Editing a nanobody against a Neptuniibacter universal stress protein

The target is a universal stress protein from Neptuniibacter, possibly a single domain of it.

Target sequence: MFKKVLVPIDLQDPAGAKRSLTTVAEYSSDDVELHLMSVLPGYQMPMVASYFPKEAVAKALSAMKQELKTLAGNILGDREFSVEVCEGKAHQAIVKHAGEIGADLIIIGAQKHGAVEKMMLGTVTAKVTERAKCSVLVLKS

Starting nanobody: QVQLVESGGGLVQVGGSLRLSCVVSGSSFRLYDIGWYRQAPGKRREMVADITYNGNTDYAGSVKGRFTISRDNAKKTSYLQMNNVKPEDTGVYYCRLDRAKDYWGQGTQVTVSS

A model of the two together, with the target as the first chain:
């Protein structure tokens, strides 16, 4: 029985986020610790990243945290959950955070865009499945 | 019905110490960041200290080195240890539970006298 579940949420795909959160809410008991995370996307280091103020990154992470809290709160109601936001490569951040919290399950969507992409595992999902030290549940909508 | 109750405030002399407590009910507590804020008369509420659900701390520059935030998840309680207090530490101290929306306590008064 899984006790600690990590659910990475892509804030650029609110419909996918809603499906994942609704699924987790419907099929996990309240005894399961629910941990949500989002990653500032793979665009975190464009070629001109050295011109990007460090304060702007901190502001973006703070805004992402608030957005995740609001989205999840609207869907999950009184269900309790933690929130974490990270900058970096999504699969690396997900695997690292899963280890830090001692997650025994990662629940992740198969693809974040389009009907064609929903039929295939995305790069993030594939890499998380390959590298995670715990079980991974891939949600196919 | 999440409730936060601060206690431990009162009168303290400059250079003295005081320990505030925030007891949280109606919540798992261990899943959430908790923080202490203060408000002096006529001023905006300001962050004093924050502790994340996994134990990382952050402090306002004006209190760093003098105040220590901690949490006891078994007791659903956060503590703010205030050492070497100064007159500018006077104000109402609030705890905040960082859930989907913010929950606040009603506050406890700290008055630093010379």
């Amino acid at each position: 029985m899984f006790k600690k579940v990590l659910v990475p949420i892509d804030l650029q795909d609110p419909a996918g986020a809603k499906r994942s959160l609704t699924t987790v809410a419907e099929y996990s008991s309240d005894d399961v610790e629910l941990h949500l995370m989002s990653v500032l996307p793979g665009y975190q280091m464009p070629m001109v990243a050295s011109y990007f103020p460090k304060e702007a990154v901190a502001k973006a992470l703070s805004a992402m945290k608030q957005e995740l809290k609001t989205l999840a709160g609207n869907i999950l109601g009184d269900r309790e959950f933690s929130v974490e936001v990270c900058e970096g490569k999504a699969h690396q951040a997900i695997v690292k955070h899963a280890g830090e919290i001692g997650a025994d399950l990662i629940i992740i969507g198969a693809q974040k865009h389009g009907a064609v992409e929903k039929m295939m595992l995305g790069t993030v999902t594939a890499k998380v499945t390959e590298r995670a030290k715990c079980s991974v549940l891939v949600l196919k909508s | 019905q999440v409730q936060l109750v601060e206690s431990g405030g009162g009168l303290v002399q400059v250079g003295g110490s005081l320990r505030l407590s925030c007891v949280v009910s109606g919540s798992s507590f261990r899943l959430y960041d908790i923080g202490w804020y203060r408000q002096a008369p006529g001023k905006r509420r300001e962050m004093v200290a924050d502790i994340t659900y996994n134990g990382n701390t952050d402090y306002a520059g004006s209190v760093k080195g003098r105040f220590t935030i901690s949490r006891d998840n078994a007791k659903k309680t956060s503590y703010l240890q205030m050492n070497n207090v100064k007159p500018e530490d006077t104000g109402v101290y609030y705890c905040r539970l960082d859930r989907a929306k913010d929950y606040w306590g009603q506050g406890t008064q700290v008055t630093v006298s010379s």

All structures and binding changes described here are computer predictions, not laboratory measurements.

With the starting nanobody as the baseline, what happens on changing its tyrosine 32 to valine?

Prediction: The variant underperforms in silico and is set aside. Tyr32, in the binder's CDR1 loop, rests against target Glu80 and hydrogen-bonds to the backbone of target Phe81. Valine is short and has no hydroxyl, so it probably cannot do both, though the variant's pose is too uncertain to tell.

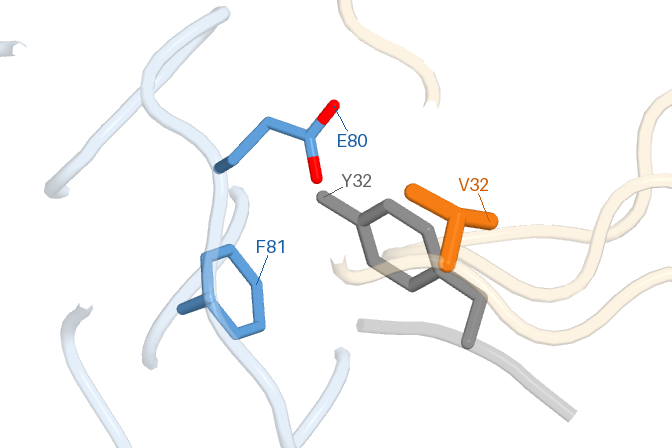
Tyrosine 32 to valine, with the old side chain in gray, the new one in orange and target Glu80 and Phe81 in blue. Throughout, dashed lines are the polar contacts of just the one model drawn; the description keeps to bonds found in a majority of the models.

What follows from changing the binder's leucine 31 to valine and aspartate 98 to glutamate?

Prediction: Predicted affinity is much lower, and the baseline stays. Leu31 lies against target Glu33, Glu80 and Phe81, while Asp98 in CDR3 forms salt bridges with target Lys65 and Lys69. Both edits preserve chemical character but alter reach, which may spoil the fit. No reliable pose emerges, and neither edit can be singled out.

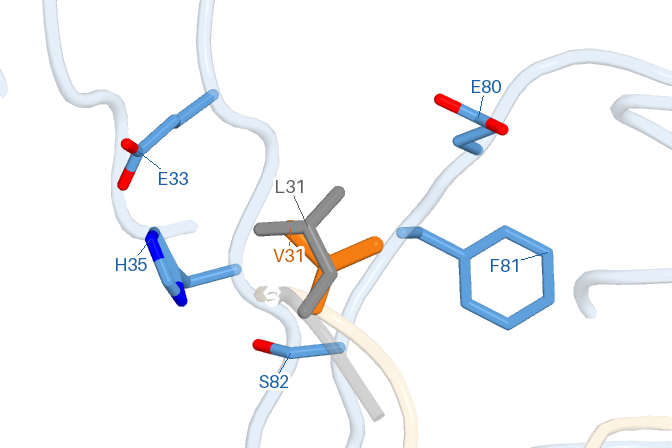
Leucine 31 to valine, beside target Glu33, Glu80 and Phe81.

How does the binder respond to changing tyrosine 32 to isoleucine?

Prediction: The edit is predicted to destabilize the complex and is dropped. Like valine, isoleucine branches at its beta carbon and cannot supply tyrosine's hydrogen bond to target Phe81. Either feature could matter, but the variant cannot be placed with confidence.

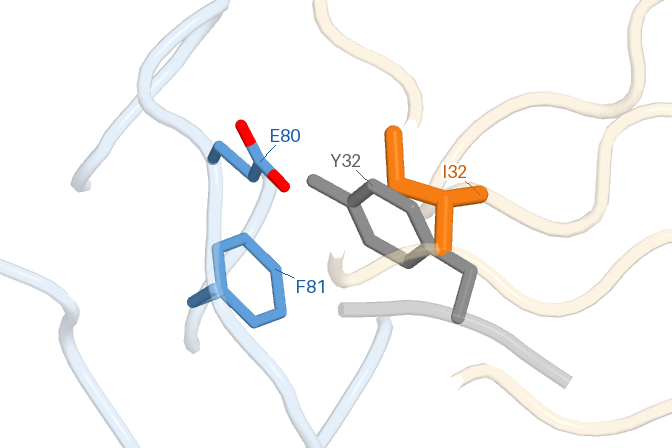
Tyrosine 32 to isoleucine, beside target Glu80 and Phe81.

What about changing the binder's leucine 31 to asparagine and tyrosine 53 to serine?

Prediction: This variant underperforms by a wide margin in silico, so neither edit is kept. Tyr53 in CDR2 touches target Ser82 and Ile101 and hydrogen-bonds to target His97. Small polar replacements plausibly remove packing from two loops at once, although there is no dependable structure to confirm it.

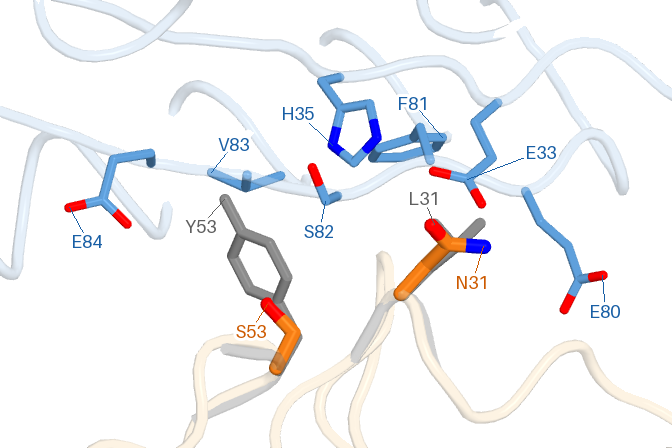
Leucine 31 to asparagine and tyrosine 53 to serine, overlaid on the baseline's pose near target Glu33, His35 and Glu80 through Glu84.

What if CDR1 takes three edits, serine 27 to asparagine, arginine 30 to valine and leucine 31 to histidine?

Prediction: Predicted affinity falls sharply, and the baseline holds. Binder Ser27 hydrogen-bonds to target Glu80, and binder Arg30 forms a salt bridge with target Glu33. Valine cannot pair with that charge, and histidine puts a polar ring where leucine packs. The new contacts are uncertain, as is each edit's share of the loss.

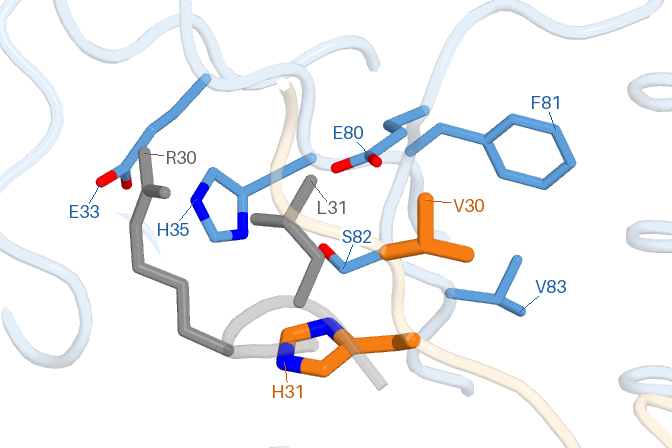
Leucine 31 to histidine and arginine 30 to valine, near target Glu33, Glu80 and Phe81.

What is the effect of changing lysine 101 to tyrosine in CDR3?

Prediction: The edit is predicted to destabilize the complex greatly and is discarded. Binder Lys101 has no persistent contact with the target, and the variant has no trustworthy pose, so the contacts do not explain this result.

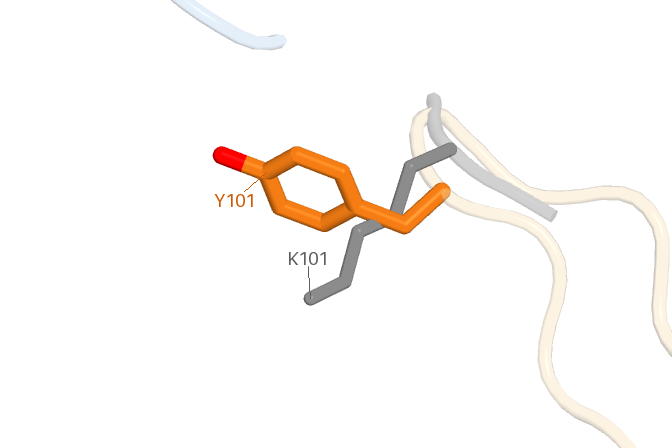
Lysine 101 to tyrosine, with no target residue near enough to be drawn.

How does the binder fare on changing tyrosine 53 to tryptophan and alanine 100 to valine?

Prediction: The variant outperforms in silico and becomes the baseline. Trp53 keeps the packing against target Ser82 and Ile101 and extends it to His35 and His97. The hydrogen bond to target His97 gives way to bonds with Glu84 and the Val83 backbone, and binder Asn54 also bonds to target Glu84. In CDR3, Ala100 only grazes the target, whereas Val100 settles against its Gly73 and Phe81. Both larger side chains appear to fill available space, but their contributions cannot be separated.

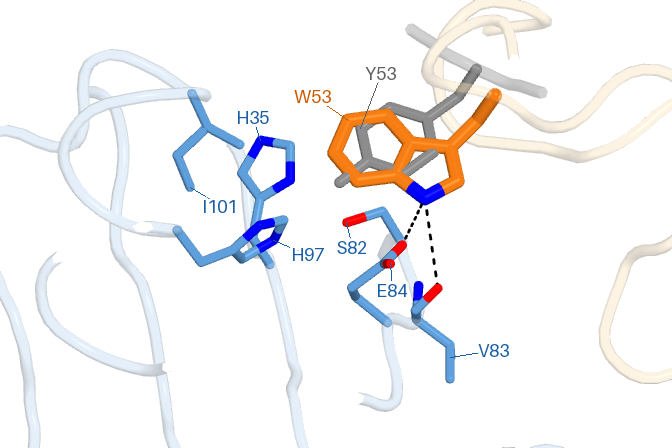
Tyrosine 53 to tryptophan, among target His35, Ser82, Val83, Glu84, His97 and Ile101.

On this baseline, what comes of changing tyrosine 32 to leucine?

Prediction: Predicted affinity is higher, and Leu32 is carried forward. Leucine still lies against target Glu80 but gives up tyrosine's hydrogen bonds to Glu80 and the Phe81 backbone. Binder Trp53 and Asn54 also lose their bonds to target Glu84, so the contacts do not account for the gain. Valine and isoleucine may have suffered more from beta branching than from the missing hydroxyl, though they were tried on a different baseline.

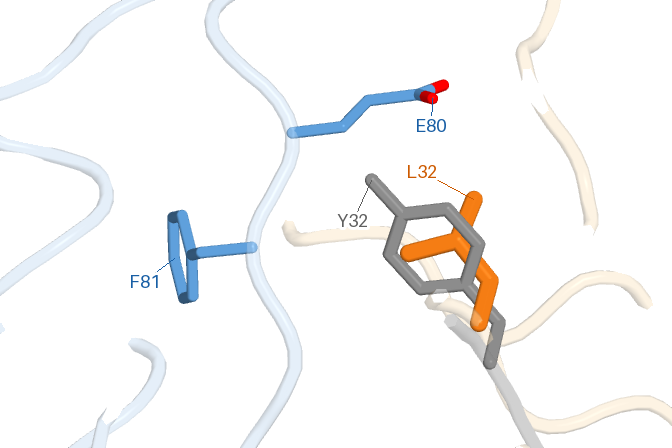
Tyrosine 32 to leucine, beside target Glu80 and Phe81.

What results from changing the binder's leucine 31 to glutamine, aspartate 33 to serine and arginine 99 to phenylalanine?

Prediction: The variant underperforms heavily in silico and is not kept. In the baseline, Asp33 pairs with target Lys65, while Arg99 pairs with target Glu80 and hydrogen-bonds to the backbone of target Asp78. Removing both charges while making position 31 polar could undo several anchors, but no clear binding arrangement is predicted.

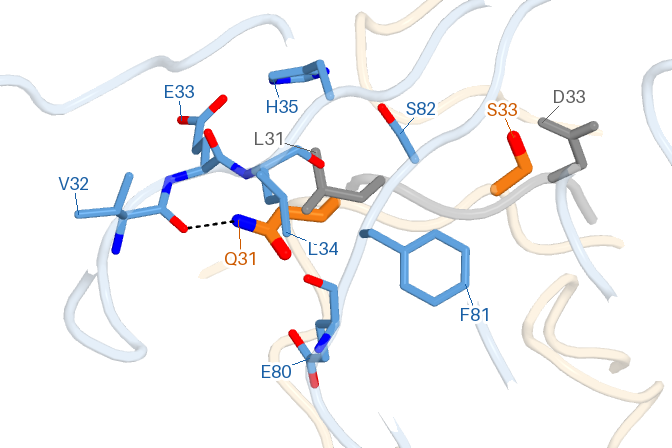
Leucine 31 to glutamine and aspartate 33 to serine, with target Glu33, His35, Glu80, Phe81 and Ser82.

What happens on changing the binder's arginine 30 to lysine, leucine 32 to tyrosine and asparagine 54 to arginine?

Prediction: Together the edits are predicted to stabilize the complex, and all three enter the baseline. Asn54 only brushes target Glu84, but Arg54 reaches a target helix, lying against His97 and Glu100 and forming a salt bridge with the latter. Lys30 keeps the salt bridge to target Glu33 without arginine's packing. Tyr32 recovers its hydrogen bonds to target Glu80 and Phe81, and Trp53 its bond to target Glu84. The new charge pair is a plausible contributor, but it is not tested alone here.

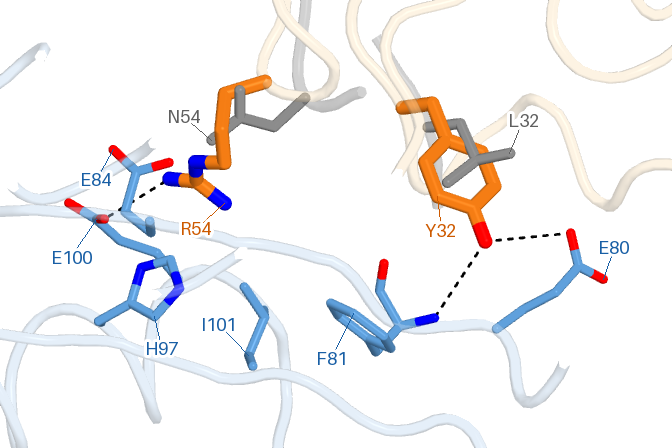
Asparagine 54 to arginine and leucine 32 to tyrosine, with target Glu80, Phe81, Glu84, His97 and Glu100.

What does changing arginine 54 to tyrosine do in CDR2?

Prediction: Predicted affinity is far lower, so Arg54 stays. Tyrosine touches and hydrogen-bonds to target Glu84 in place of the contacts with His97 and Glu100. Binder Lys30 gains packing against target Glu33, but Trp53 loses its bond to target Glu84 and Tyr32 its bond to target Phe81. This single edit suggests that a long, positive side chain suits this acidic patch better than a neutral ring.

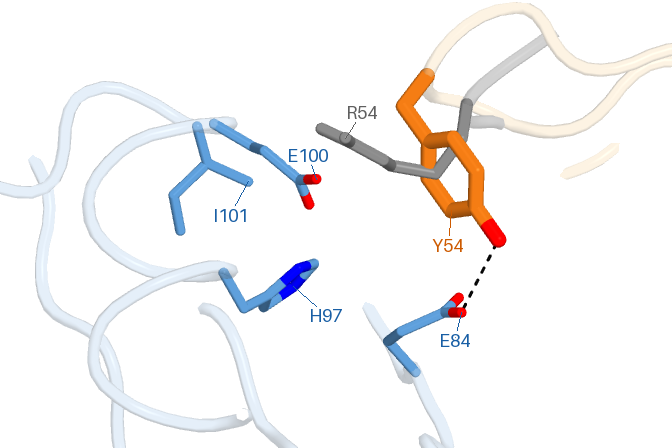
Arginine 54 to tyrosine, near target Glu84, His97, Glu100 and Ile101.

How does CDR1 respond to changing serine 27 to glycine, leucine 31 to arginine and tyrosine 32 to arginine?

Prediction: The combination is predicted to destabilize the complex severely, leaving the baseline unchanged. All three original residues contact target Glu80. Arginine might seem suited to that acidic neighbor, but added charge apparently cannot replace the fitted packing and hydrogen bonds. The variant's own contacts remain unresolved.

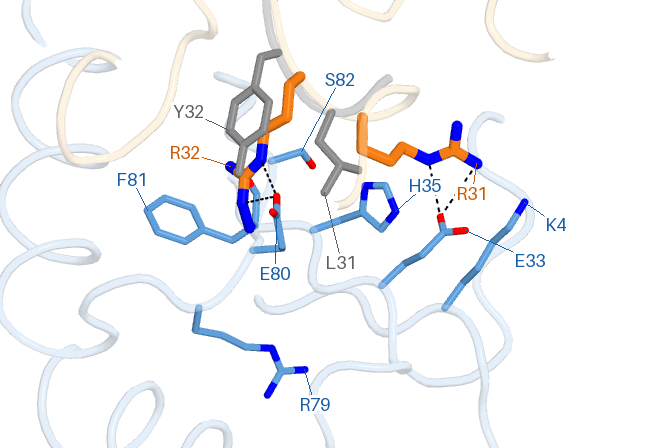
Leucine 31 to arginine and tyrosine 32 to arginine, near target Glu33, Arg79, Glu80 and Phe81.

What about changing the binder's serine 27 to aspartate and leucine 31 to phenylalanine?

Prediction: In silico the variant greatly underperforms, and both edits are dropped. Asp27 replaces a hydrogen bond to target Glu80 with a nearby like charge. Phe31 keeps leucine's partners and adds target His35, yet binder Tyr32 loses its contacts with target Glu80 and Phe81. Repulsion, crowding by the larger ring or both may be responsible.

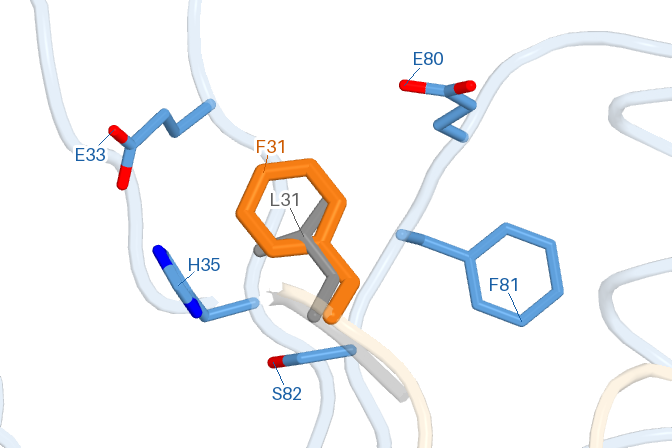
Leucine 31 to phenylalanine, beside target Glu33, His35, Glu80, Phe81 and Ser82.

What follows from changing the binder's lysine 30 to arginine, leucine 31 to valine and aspartate 98 to alanine?

Prediction: Predicted affinity drops steeply, and the baseline stands. Arg30 pairs with target Glu33 in earlier baselines, so suspicion falls more on the other edits: valine shortens a packing side chain, and alanine cannot keep the salt bridge to target Lys69. Without a reliable pose, this remains an inference.

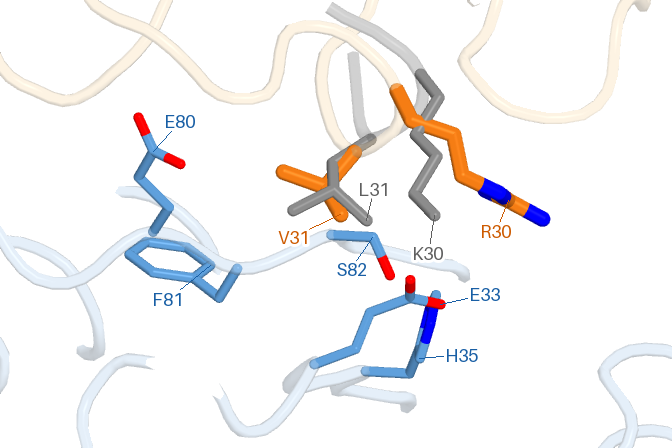
Leucine 31 to valine and lysine 30 to arginine, near target Glu33, Glu80 and Phe81.

What is the effect of changing only the binder's leucine 31 to isoleucine?

Prediction: The variant underperforms in silico, so Leu31 remains. Isoleucine touches the same target residues, Glu33, Glu80, Phe81 and Ser82, but binder Trp53 loses its hydrogen bonds to target Val83 and Glu84. Moving the branch point may shift how the binder sits, with effects that reach CDR2.

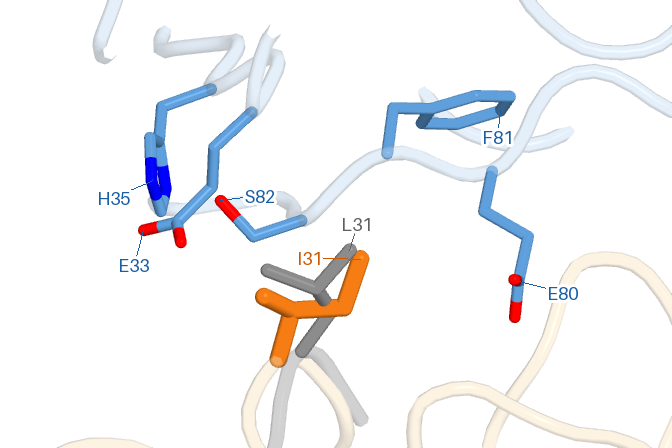
Leucine 31 to isoleucine, beside target Glu33, Glu80, Phe81 and Ser82.

How does the binder fare on changing serine 27 to histidine?

Prediction: The edit is predicted to destabilize the complex strongly and is not adopted. His27 still hydrogen-bonds to target Glu80, and binder Arg99 gains a bond to the backbone of target Gly77. However, Tyr32 loses its bond to target Glu80, Trp53 its bond to target Glu84, and Val100 its packing against target Phe81. The bulkier ring may preserve its own contact at the expense of the wider fit.

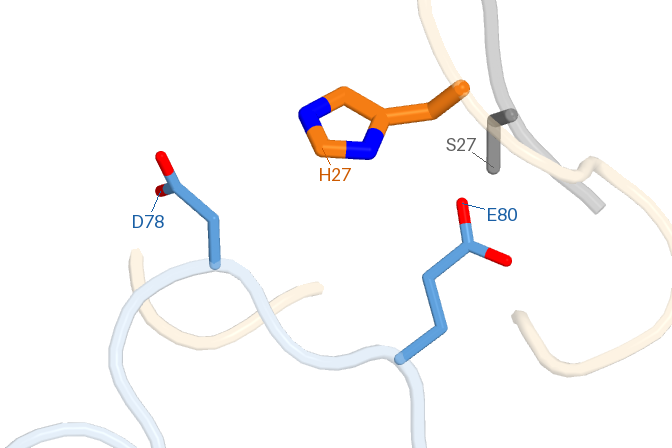
Serine 27 to histidine, near target Asp78 and Glu80.

The best design overall carries arginine 30 to lysine, tyrosine 53 to tryptophan, asparagine 54 to arginine and alanine 100 to valine. It far outperforms the starting nanobody in silico, and its interface is predicted with confidence.

Final nanobody: QVQLVESGGGLVQVGGSLRLSCVVSGSSFKLYDIGWYRQAPGKRREMVADITWRGNTDYAGSVKGRFTISRDNAKKTSYLQMNNVKPEDTGVYYCRLDRVKDYWGQGTQVTVSS

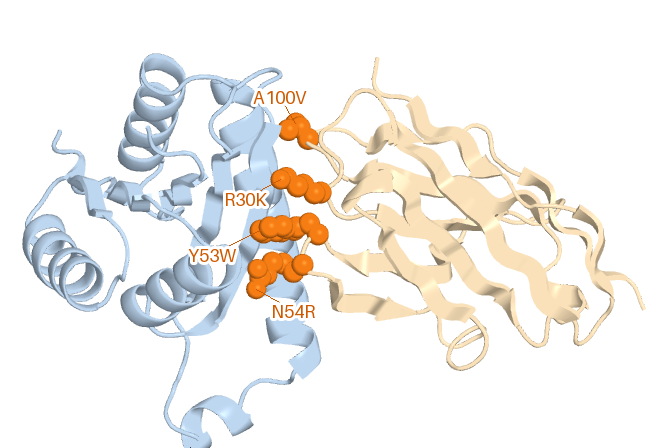
The whole final complex, with the target in pale blue, the binder in pale orange and side chains that differ from the start as orange spheres.

Against this target, the predictions favor a CDR1 fitted closely around target Glu80 and Phe81. That means small hydrogen-bonding serines at binder positions 27 and 28, leucine at 31, and tyrosine or leucine at 32, with lysine or arginine at 30 facing target Glu33. In CDR2 they favor a broad aromatic tryptophan at 53 and an arginine at 54 that reaches target Glu100. The best design also sets Asp33 and Asp98 opposite target Lys65 and Lys69, Arg99 against target Glu80, and a compact, nonpolar Val100 against target Gly73 and Phe81, although none of those four binder positions is tested alone.

The predictions argue against beta-branched residues at binder positions 31 and 32, histidine and possibly a negative charge at 27, and tyrosine at 54 or 101. They also disfavor every tested combination that makes position 31 polar or removes a salt-bridging charge.